User: The target is Putative tick transposon, from Ixodidae; the sequence given may be one domain of it.
Target sequence: MTMFNEITKHYKLQRRVYSPPHHKLNRAQSVQWRQLQTKSYRNLALLHAMYPEIYATAQCKDCKARASLEHILWECQVLNHSNENAASTDSLRARWLAVLLSSVLDDQLWAIQRAEEAARRQDLLADT
Starting minibinder: SMEELIEKVFKEMMPPMLDFMETGDEEKLRKKFSKIRKKYPDNPEALLKAFEKVMKVTDEIMGQ

This is the structural model for those sequences.
């Protein structure tokens, strides 16, 4: 048994807890859904942590705070105020947490579309 | 060979990445990747190609 087979087995056990990608999502959308669930969706804080010679800063492009996944999805006041009228940071966070547990297509599409917009504003999404 | 070195570095990078995907512990991931980069200070091409492979393989796992 190769190391890769053990890694895949371990990951599959964790996926039993999370909602699978809805069957109407395309492959790219399905990958993005799983990336959101595992916190591996590309963000500058993660990429800087992994390879600072390529990703020289962890700073958000919009506000200069650390661009963690949580930051670009709901904490950044510059990014999120342009997308959500009158919503508080706490309200948006609660919506994101509920949506990430959802099996409903429209919830999953909402999450993917908002994550793509956030990544595009951070110059991390080349073309979709 | 370069390919053997890339595979060796990739095999070192994957376990910390998969642990991060399970736990969300970014600081542990940063420390583990920093150690790997320091182990291969004269091999920037192998590091880059192994990193690219890590990102590709994690996408393939997610698409299953």
């Amino acid at each position: 048994m190769t190391m890769f087979n053990e890694i895949t087995k371990h990951y599959k056990l964790q996926r039993r807890v999370y909602s699978p990608p809805h069957h109407k999502l395309n492959r790219a959308q399905s990958v993005q859904w799983r990336q959101l669930q595992t916190k591996s969706y590309r963000n500058l804080a993660l990429l800087h942590a992994m390879y600072p010679e390529i990703y020289a800063t962890a700073q958000c492009k919009d506000c200069k705070a650390r661009a963690s996944l949580e930051h670009i999805l709901w904490e950044c006041q510059v990014l999120n105020h342009s997308n959500e009228n009158a919503a508080s940071t706490d309200s948006l966070r609660a919506r994101w947490l509920a949506v990430l547990l959802s099996s409903v297509l429209d919830d999953q599409l909402w999450a993917i579309q908002r994550a793509e917009e956030a990544a595009r504003r951070q110059d991390l999404l080349a073309d979709t | 060979s370069m390919e053997e070195l890339i595979e060796k570095v990739f095999k070192e990078m994957m376990p910390p990445m998969l642990d991060f995907m399970e736990t969300g512990d970014e600081e542990k991931l940063r420390k583990k990747f920093s150690k790997i980069r320091k182990k291969y200070p004269d091999n920037p091409e192998a590091l880059l190609k192994a990193f690219e492979k890590v990102m590709k393989v994690t996408d393939e796992i997610m698409g299953q």
Every structure and binding outcome discussed here is computed from structural models; none has been measured. The first round makes three substitutions in the binder's third helix and the tail after it: M55Y, M62F and Q64W. What do the old residues do, and how does the variant fare?

Reply: M55 only grazes the target's R42 and M50. M62 is busier, packing against the target's Y11, V31, R34 and T38, while Q64 makes a hydrogen bond to the target's R15 through its own backbone. With all three replaced, the variant is far less likely to bind, by the model, and no reliable pose emerges. All three newcomers are bulky aromatics, which may simply fit poorly here, but the round can't say which one does the damage. The reference stays the starting design.

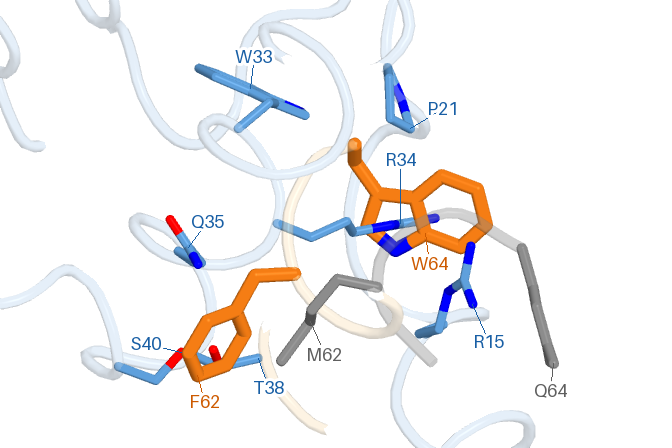
Q64W and M62F, with the variant laid onto the earlier design's pose: old side chains gray, new ones orange, and target residues including R15, R34 and T38 blue. Each close-up shows one of several predicted models, with close polar atoms joined by dashes; a bond that most other predictions lack is treated as absent in the text.

User: Next come E22Y in helix 1 and L47M, M62R and G63A in helix 3. What are those positions touching?

Reply: E22 hydrogen-bonds to the target's H10 and packs on H10 and Q14. L47 lightly meets the target's Y51, M62 holds the same four-residue site as before, and G63 brushes R27 and V31. Together the substitutions are predicted to be severely harmful, again without a dependable pose. M62R brings a positive charge close to the target's R34, so repulsion is a plausible contributor, though not an isolated one. The reference is unchanged.

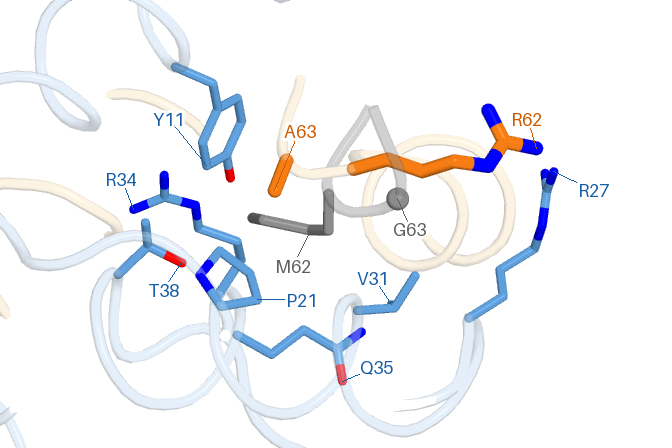
M62R and G63A, drawn with target residues including Y11, R27, V31 and R34.

User: What about E22K together with R37V, in helix 2?

Reply: E22 has the H10 and Q14 contacts just described. R37 uses its side chain to hydrogen-bond to the backbone of the target's M50, and also packs on Y51 and P52. The modelled interaction gets much weaker, and the pose can't be trusted. Valine's side chain cannot form hydrogen bonds, so losing R37's link to M50 may matter, but E22K changes at the same time. Neither substitution is kept.

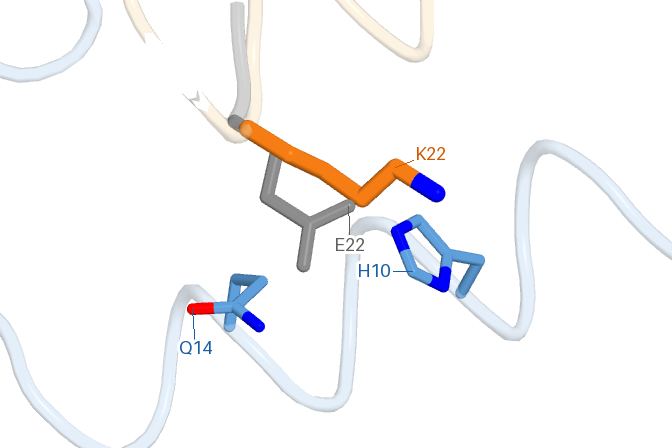
E22K, with the variant laid onto the earlier design's pose, beside the target's H10 and Q14.

User: The next round combines V9S and M17F in helix 1 with L48K and G63A in helix 3. What is there beforehand?

Reply: V9 has no steady contact. M17 packs on the target's M50, L48 makes a backbone hydrogen bond to Y51, and G63 barely meets R27 and V31. This set is predicted to strengthen binding by a large margin, and all four substitutions enter the reference. F17 still covers M50, K48 packs on I54, and A63 now rests on R27. Elsewhere, K11 loses M3, L18 loses I7, and E22 trades H10 for a backbone-to-backbone hydrogen bond with K9. Phenylalanine's broad ring may suit greasy M50, but the credit belongs to the set.

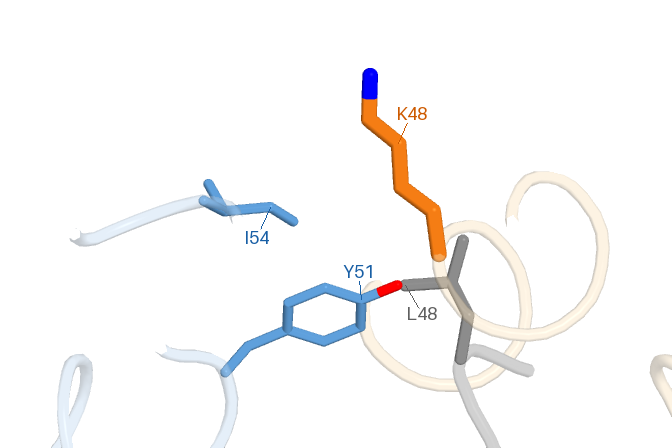
L48K, with the target's Y51 and I54.

User: From that reference, consider R37E, A63G and Q64D.

Reply: R37 still holds M50's backbone and packs on the target's Y51 and P52; A63 packs on R27, and Q64 just touches R15. The combination is predicted to be very damaging, leaving no pose to rely on. R37E reverses the charge and probably forfeits the arginine's hydrogen bond, though A63G and Q64D could share the blame. The reference keeps R37, A63 and Q64.

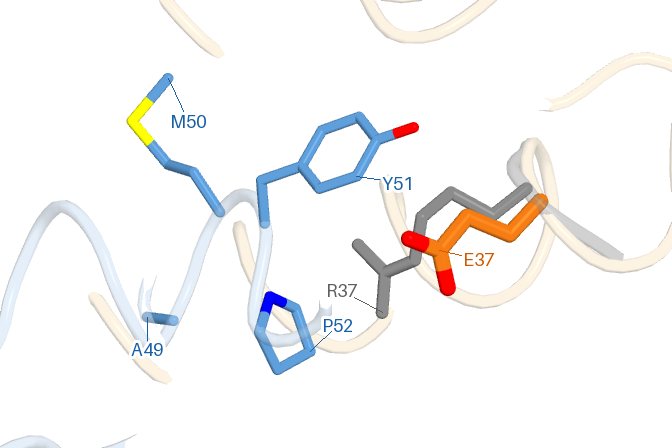
R37E, with the variant laid onto the earlier design's pose, near the target's A49, M50, Y51 and P52.

User: How about three substitutions in helix 1: F17R, M21Y and T23L?

Reply: F17 packs on the target's M50, M21 on T38 and S40, and T23 makes only faint contact with N5 and T8. By the model, the changed binder is far less likely to bind, and its placement is uncertain. An obvious suspect is F17R, which sets a charged side chain against the greasy M50. Because the three changes travel together, that remains an inference, and the reference stands.

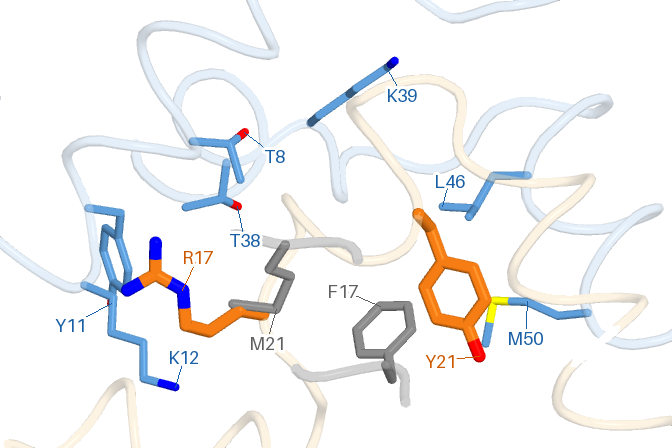
M21Y and F17R, with the variant laid onto the earlier design's pose, near target residues including T38, S40 and M50.

User: And F33I in helix 2 with M55T in helix 3?

Reply: F33 packs on the target's M50; M55 packs on R42 and makes a backbone hydrogen bond to it. Binding is predicted to weaken greatly. I33 now only skims A49, and T55 only skims M50. E22 loses its bond with K9, E26 loses A49 and R37 loses Y51, while M14 gains M3 and I7 and L18 regains I7. Both new side chains are smaller, so they probably cover M50 less well. The reference doesn't change.

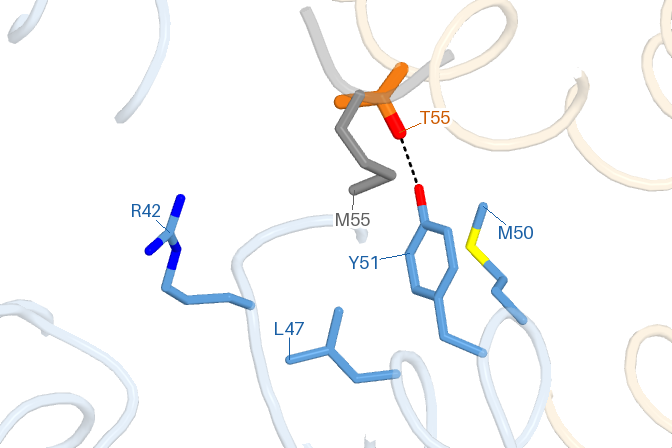
M55T, with the target's R42, L47, M50 and Y51.

User: Now E22K returns, this time with M62A. What would be replaced?

Reply: In the reference, E22 has its backbone bond with the target's K9 and also packs on and forms a salt bridge with K12. M62 packs on Y11, V31, R34 and T38. The pair is predicted to be harmful, though less drastically than many earlier sets. K22 packs on H10, and A62 keeps Y11 and R34 but loses V31 and T38. M14 gains M3 and I7, and P15 gains M3. Alanine is probably too short to fill methionine's place. Neither substitution is adopted.

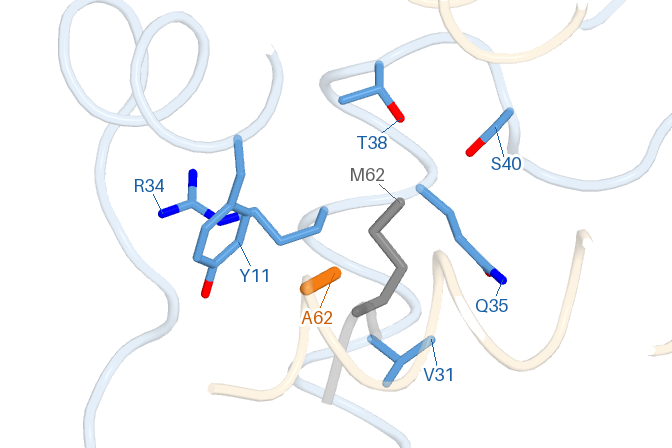
M62A, with target residues including Y11, V31, R34 and T38.

User: What happens with E26Q in helix 2, M55F in helix 3 and Q64K in the tail?

Reply: E26 packs on the target's A49 and forms a salt bridge with R66. M55 has its packing and backbone bond at R42, and Q64 touches R15 lightly. The outcome is a much weaker modelled interaction. Q26 still packs on A49 and hydrogen-bonds to R66 and to A45's backbone; F55 packs on R42, L47 and M50; K64 finds nothing steady, and E22 loses K9. Giving up E26's negative charge opposite R66 may be costly, even with hydrogen bonds in its place. The reference remains as it was.

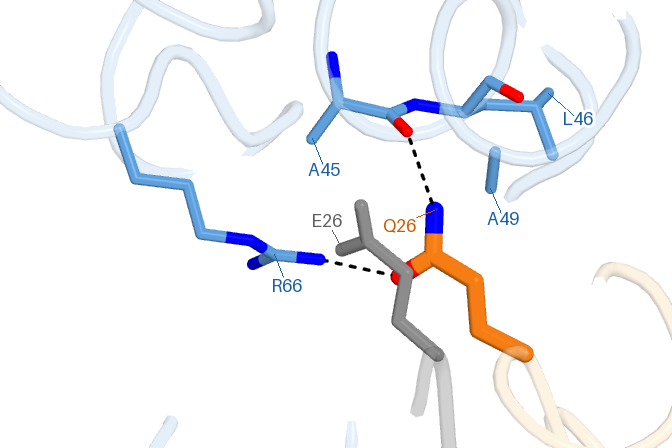
E26Q, with the target's A45, L46, A49 and R66.

User: Next, R30E in helix 2 and A63Q in helix 3?

Reply: R30 packs on the target's A49, and A63 on R27. Swapping both is predicted to be highly damaging, and the model offers no firm pose. Those two modest contacts don't explain so large a drop, and the round doesn't separate the charge reversal at 30 from the larger side chain at 63. Both old residues stay.

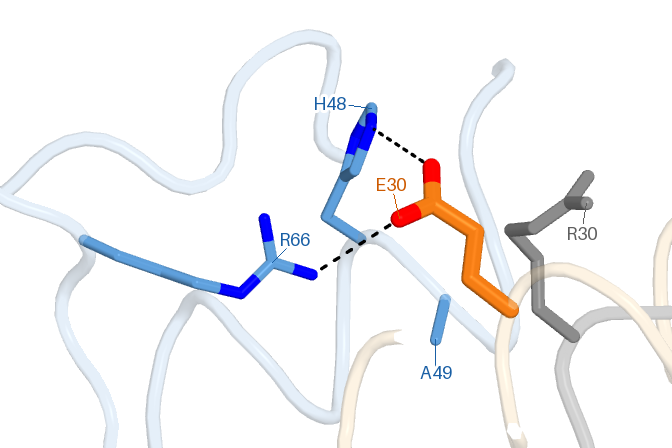
R30E, with the target's H48, A49 and R66.

User: Then P15I in helix 1 with D59Q in helix 3?

Reply: P15 has no steady contact in the reference. D59 packs on the target's V31, hydrogen-bonds to Q35 and forms a salt bridge with R42. The variant is more likely to bind, by the model, so both substitutions are carried forward. I15 grazes M3, while Q59 keeps V31 but loses the two polar links. M14, L18 and I61 all gain packing on I7; E22 loses K9 and M55 loses R42. The added greasy packing around I7 may outweigh the lost polar contacts.

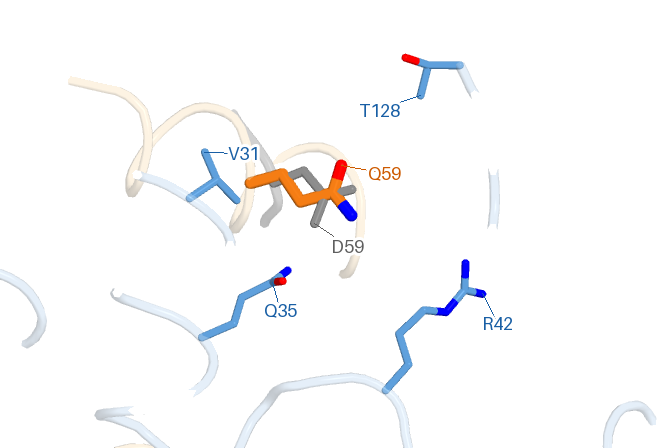
D59Q, with the target's V31, Q35, R42 and T128.

User: From there, what of P44N and M62S, both in helix 3?

Reply: P44 scarcely meets the target's Y51. M62 packs on Y11, V31, R34 and Q35. The substitutions are predicted to weaken binding severely, with no believable pose. Serine is short and polar, so it likely leaves much of M62's site unfilled, although P44N isn't cleared of blame. The reference keeps P44 and M62.

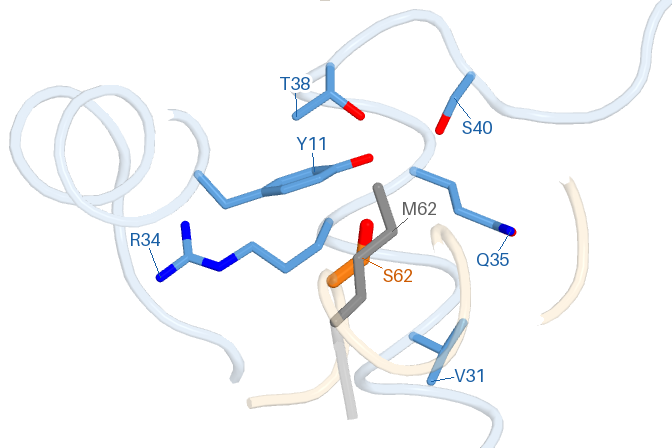
M62S, with target residues including Y11, V31, R34 and Q35.

User: And a set of four: F20M in helix 1 with E26L, F33L and R37V in helix 2?

Reply: F20 packs on the target's K39 and L46. E26 packs on A45 and A49 and pairs with R66; F33 covers M50; R37 bonds to M50's backbone and packs on Y51 and P52. Changing all four is predicted to be extremely harmful, and the pose is unreliable. E26L removes the negative charge facing R66, one likely loss among several that can't be told apart. None is kept.

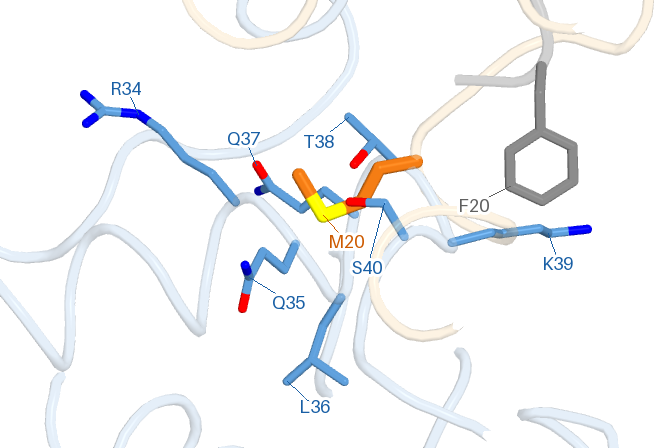
F20M, with the variant laid onto the earlier design's pose, near target residues including K39.

User: E22K comes up again, now with L47M and E52K in helix 3. What do the old residues contribute?

Reply: E22 hydrogen-bonds to the target's H10, L47 barely reaches Y51, and E52 has no steady contact. Here the prediction is advantageous: the modelled interaction gets plainly stronger, and all three substitutions join the reference. K22 packs on Q14, M47 now packs on Y51, and K52 still touches nothing steadily. Methionine's longer, flexible side chain may reach Y51 better than leucine's, but no variant isolates it.

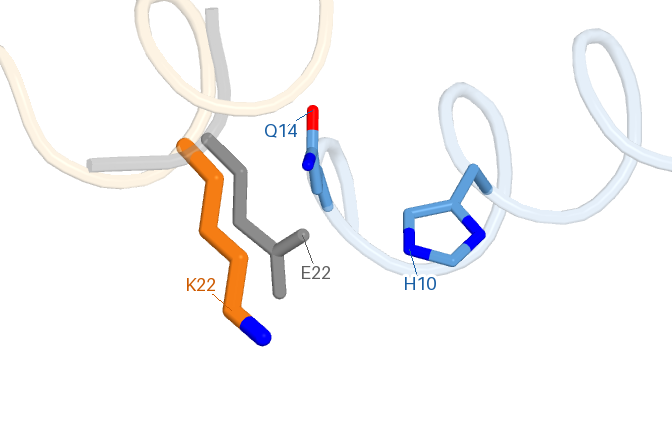
E22K, with the target's H10 and Q14.

User: What about F10Y and L18P in helix 1 with R30F in helix 2?

Reply: F10 packs on the target's M3, L18 on I7 and R30 on A49. This variant is far less likely to bind, by the model, and doesn't settle into a trustworthy pose. Proline commonly disrupts helices, so L18P could disturb helix 1 itself, but the other two changes may contribute. The reference is retained.

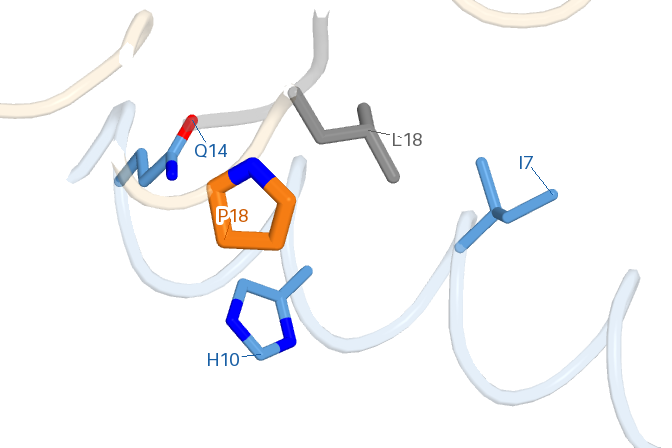
L18P, with the variant laid onto the earlier design's pose, near the target's I7, H10 and Q14.

User: And E26Q and R37L in helix 2 with M47I in helix 3?

Reply: E26 packs on the target's A45 and A49 and has its salt bridge with R66. R37 has its bond to M50's backbone and its packing on Y51 and P52, and M47 packs on Y51. The trio is predicted to be strongly damaging, with no secure pose. Both E26Q and R37L remove a charge, and leucine can't replace arginine's hydrogen bond, a likely cost. The reference is unaltered.

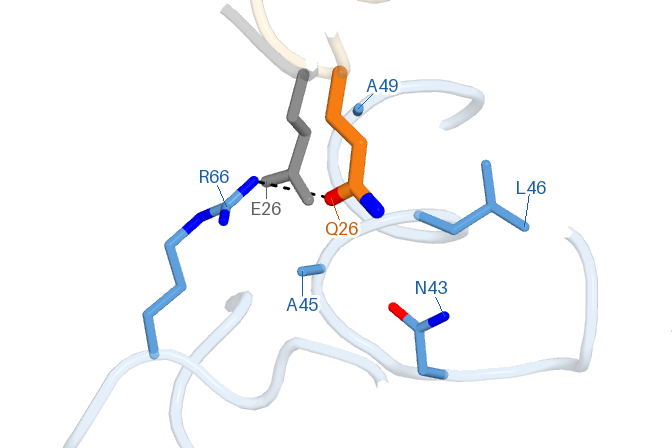
E26Q, with target residues including A45, A49 and R66.

User: Next is M21N in helix 1 with I61W in helix 3.

Reply: M21 packs on the target's T38 and S40, and I61 on Y11. Binding is predicted to become far weaker, even though the new contacts look plentiful. N21 hydrogen-bonds to H10 and to T38's backbone and packs on Y11 and T38; W61 packs on F4, I7, T8 and Y11 and makes a backbone hydrogen bond to R15. L18 also gains H10. The contacts don't explain this result. Neither substitution is accepted.

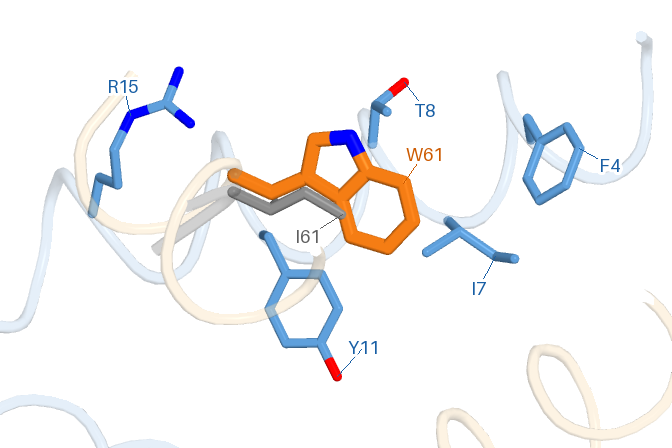
I61W, with the old binder laid onto the new pose, near the target's F4, I7, T8, Y11 and R15.

User: Which design is best overall?

Reply: It is the reference set by the round with E22K, L47M and E52K, which also carries V9S, M17F, L48K, G63A, P15I and D59Q. It is predicted to bind far better than the starting design, and its modelled interface is confident.
Best design: SMEELIEKSFKEMMIPFLDFMKTGDEEKLRKKFSKIRKKYPDNPEAMKKAFKKVMKVTQEIMAQ

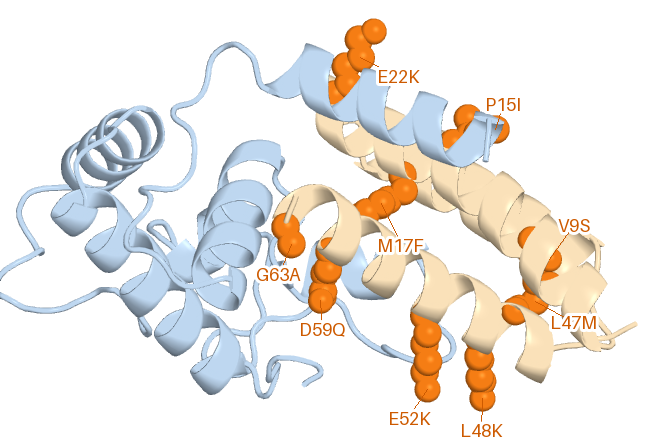
The whole final complex, with the target pale blue, the binder pale orange, and the side chains that differ from the start shown as orange spheres.

User: So what does this target want from a binder?

Reply: The predictions favor a greasy core around the target's M50, with F17, L29, F33, F51 and M55 packing there. Aromatic F17 and F33 look worth keeping: the sets with arginine at 17, or isoleucine or leucine at 33, all fare far worse.

At 62, a methionine-sized, flexible, greasy side chain is favored beside the target's Y11, R34, Q35 and T38. Phenylalanine, arginine, alanine and serine all appear in losing sets.

Two charged positions in helix 2 deserve protection. E26 pairs with the target's R66, and sets with glutamine or leucine there lose. R37 grips M50's backbone, and sets with valine, glutamate or leucine there lose too. None of these changes is tested alone, so the doubt remains.

The edge is more forgiving: E22K appears in both losing and winning sets, and D59Q in a winning one despite its lost salt bridge. M47 and K48 suit the ground near Y51 and I54, and small A63 sits well against R27. The things to avoid are charge in the greasy core, proline within a contacting helix, and judging a design by its number of contacts alone.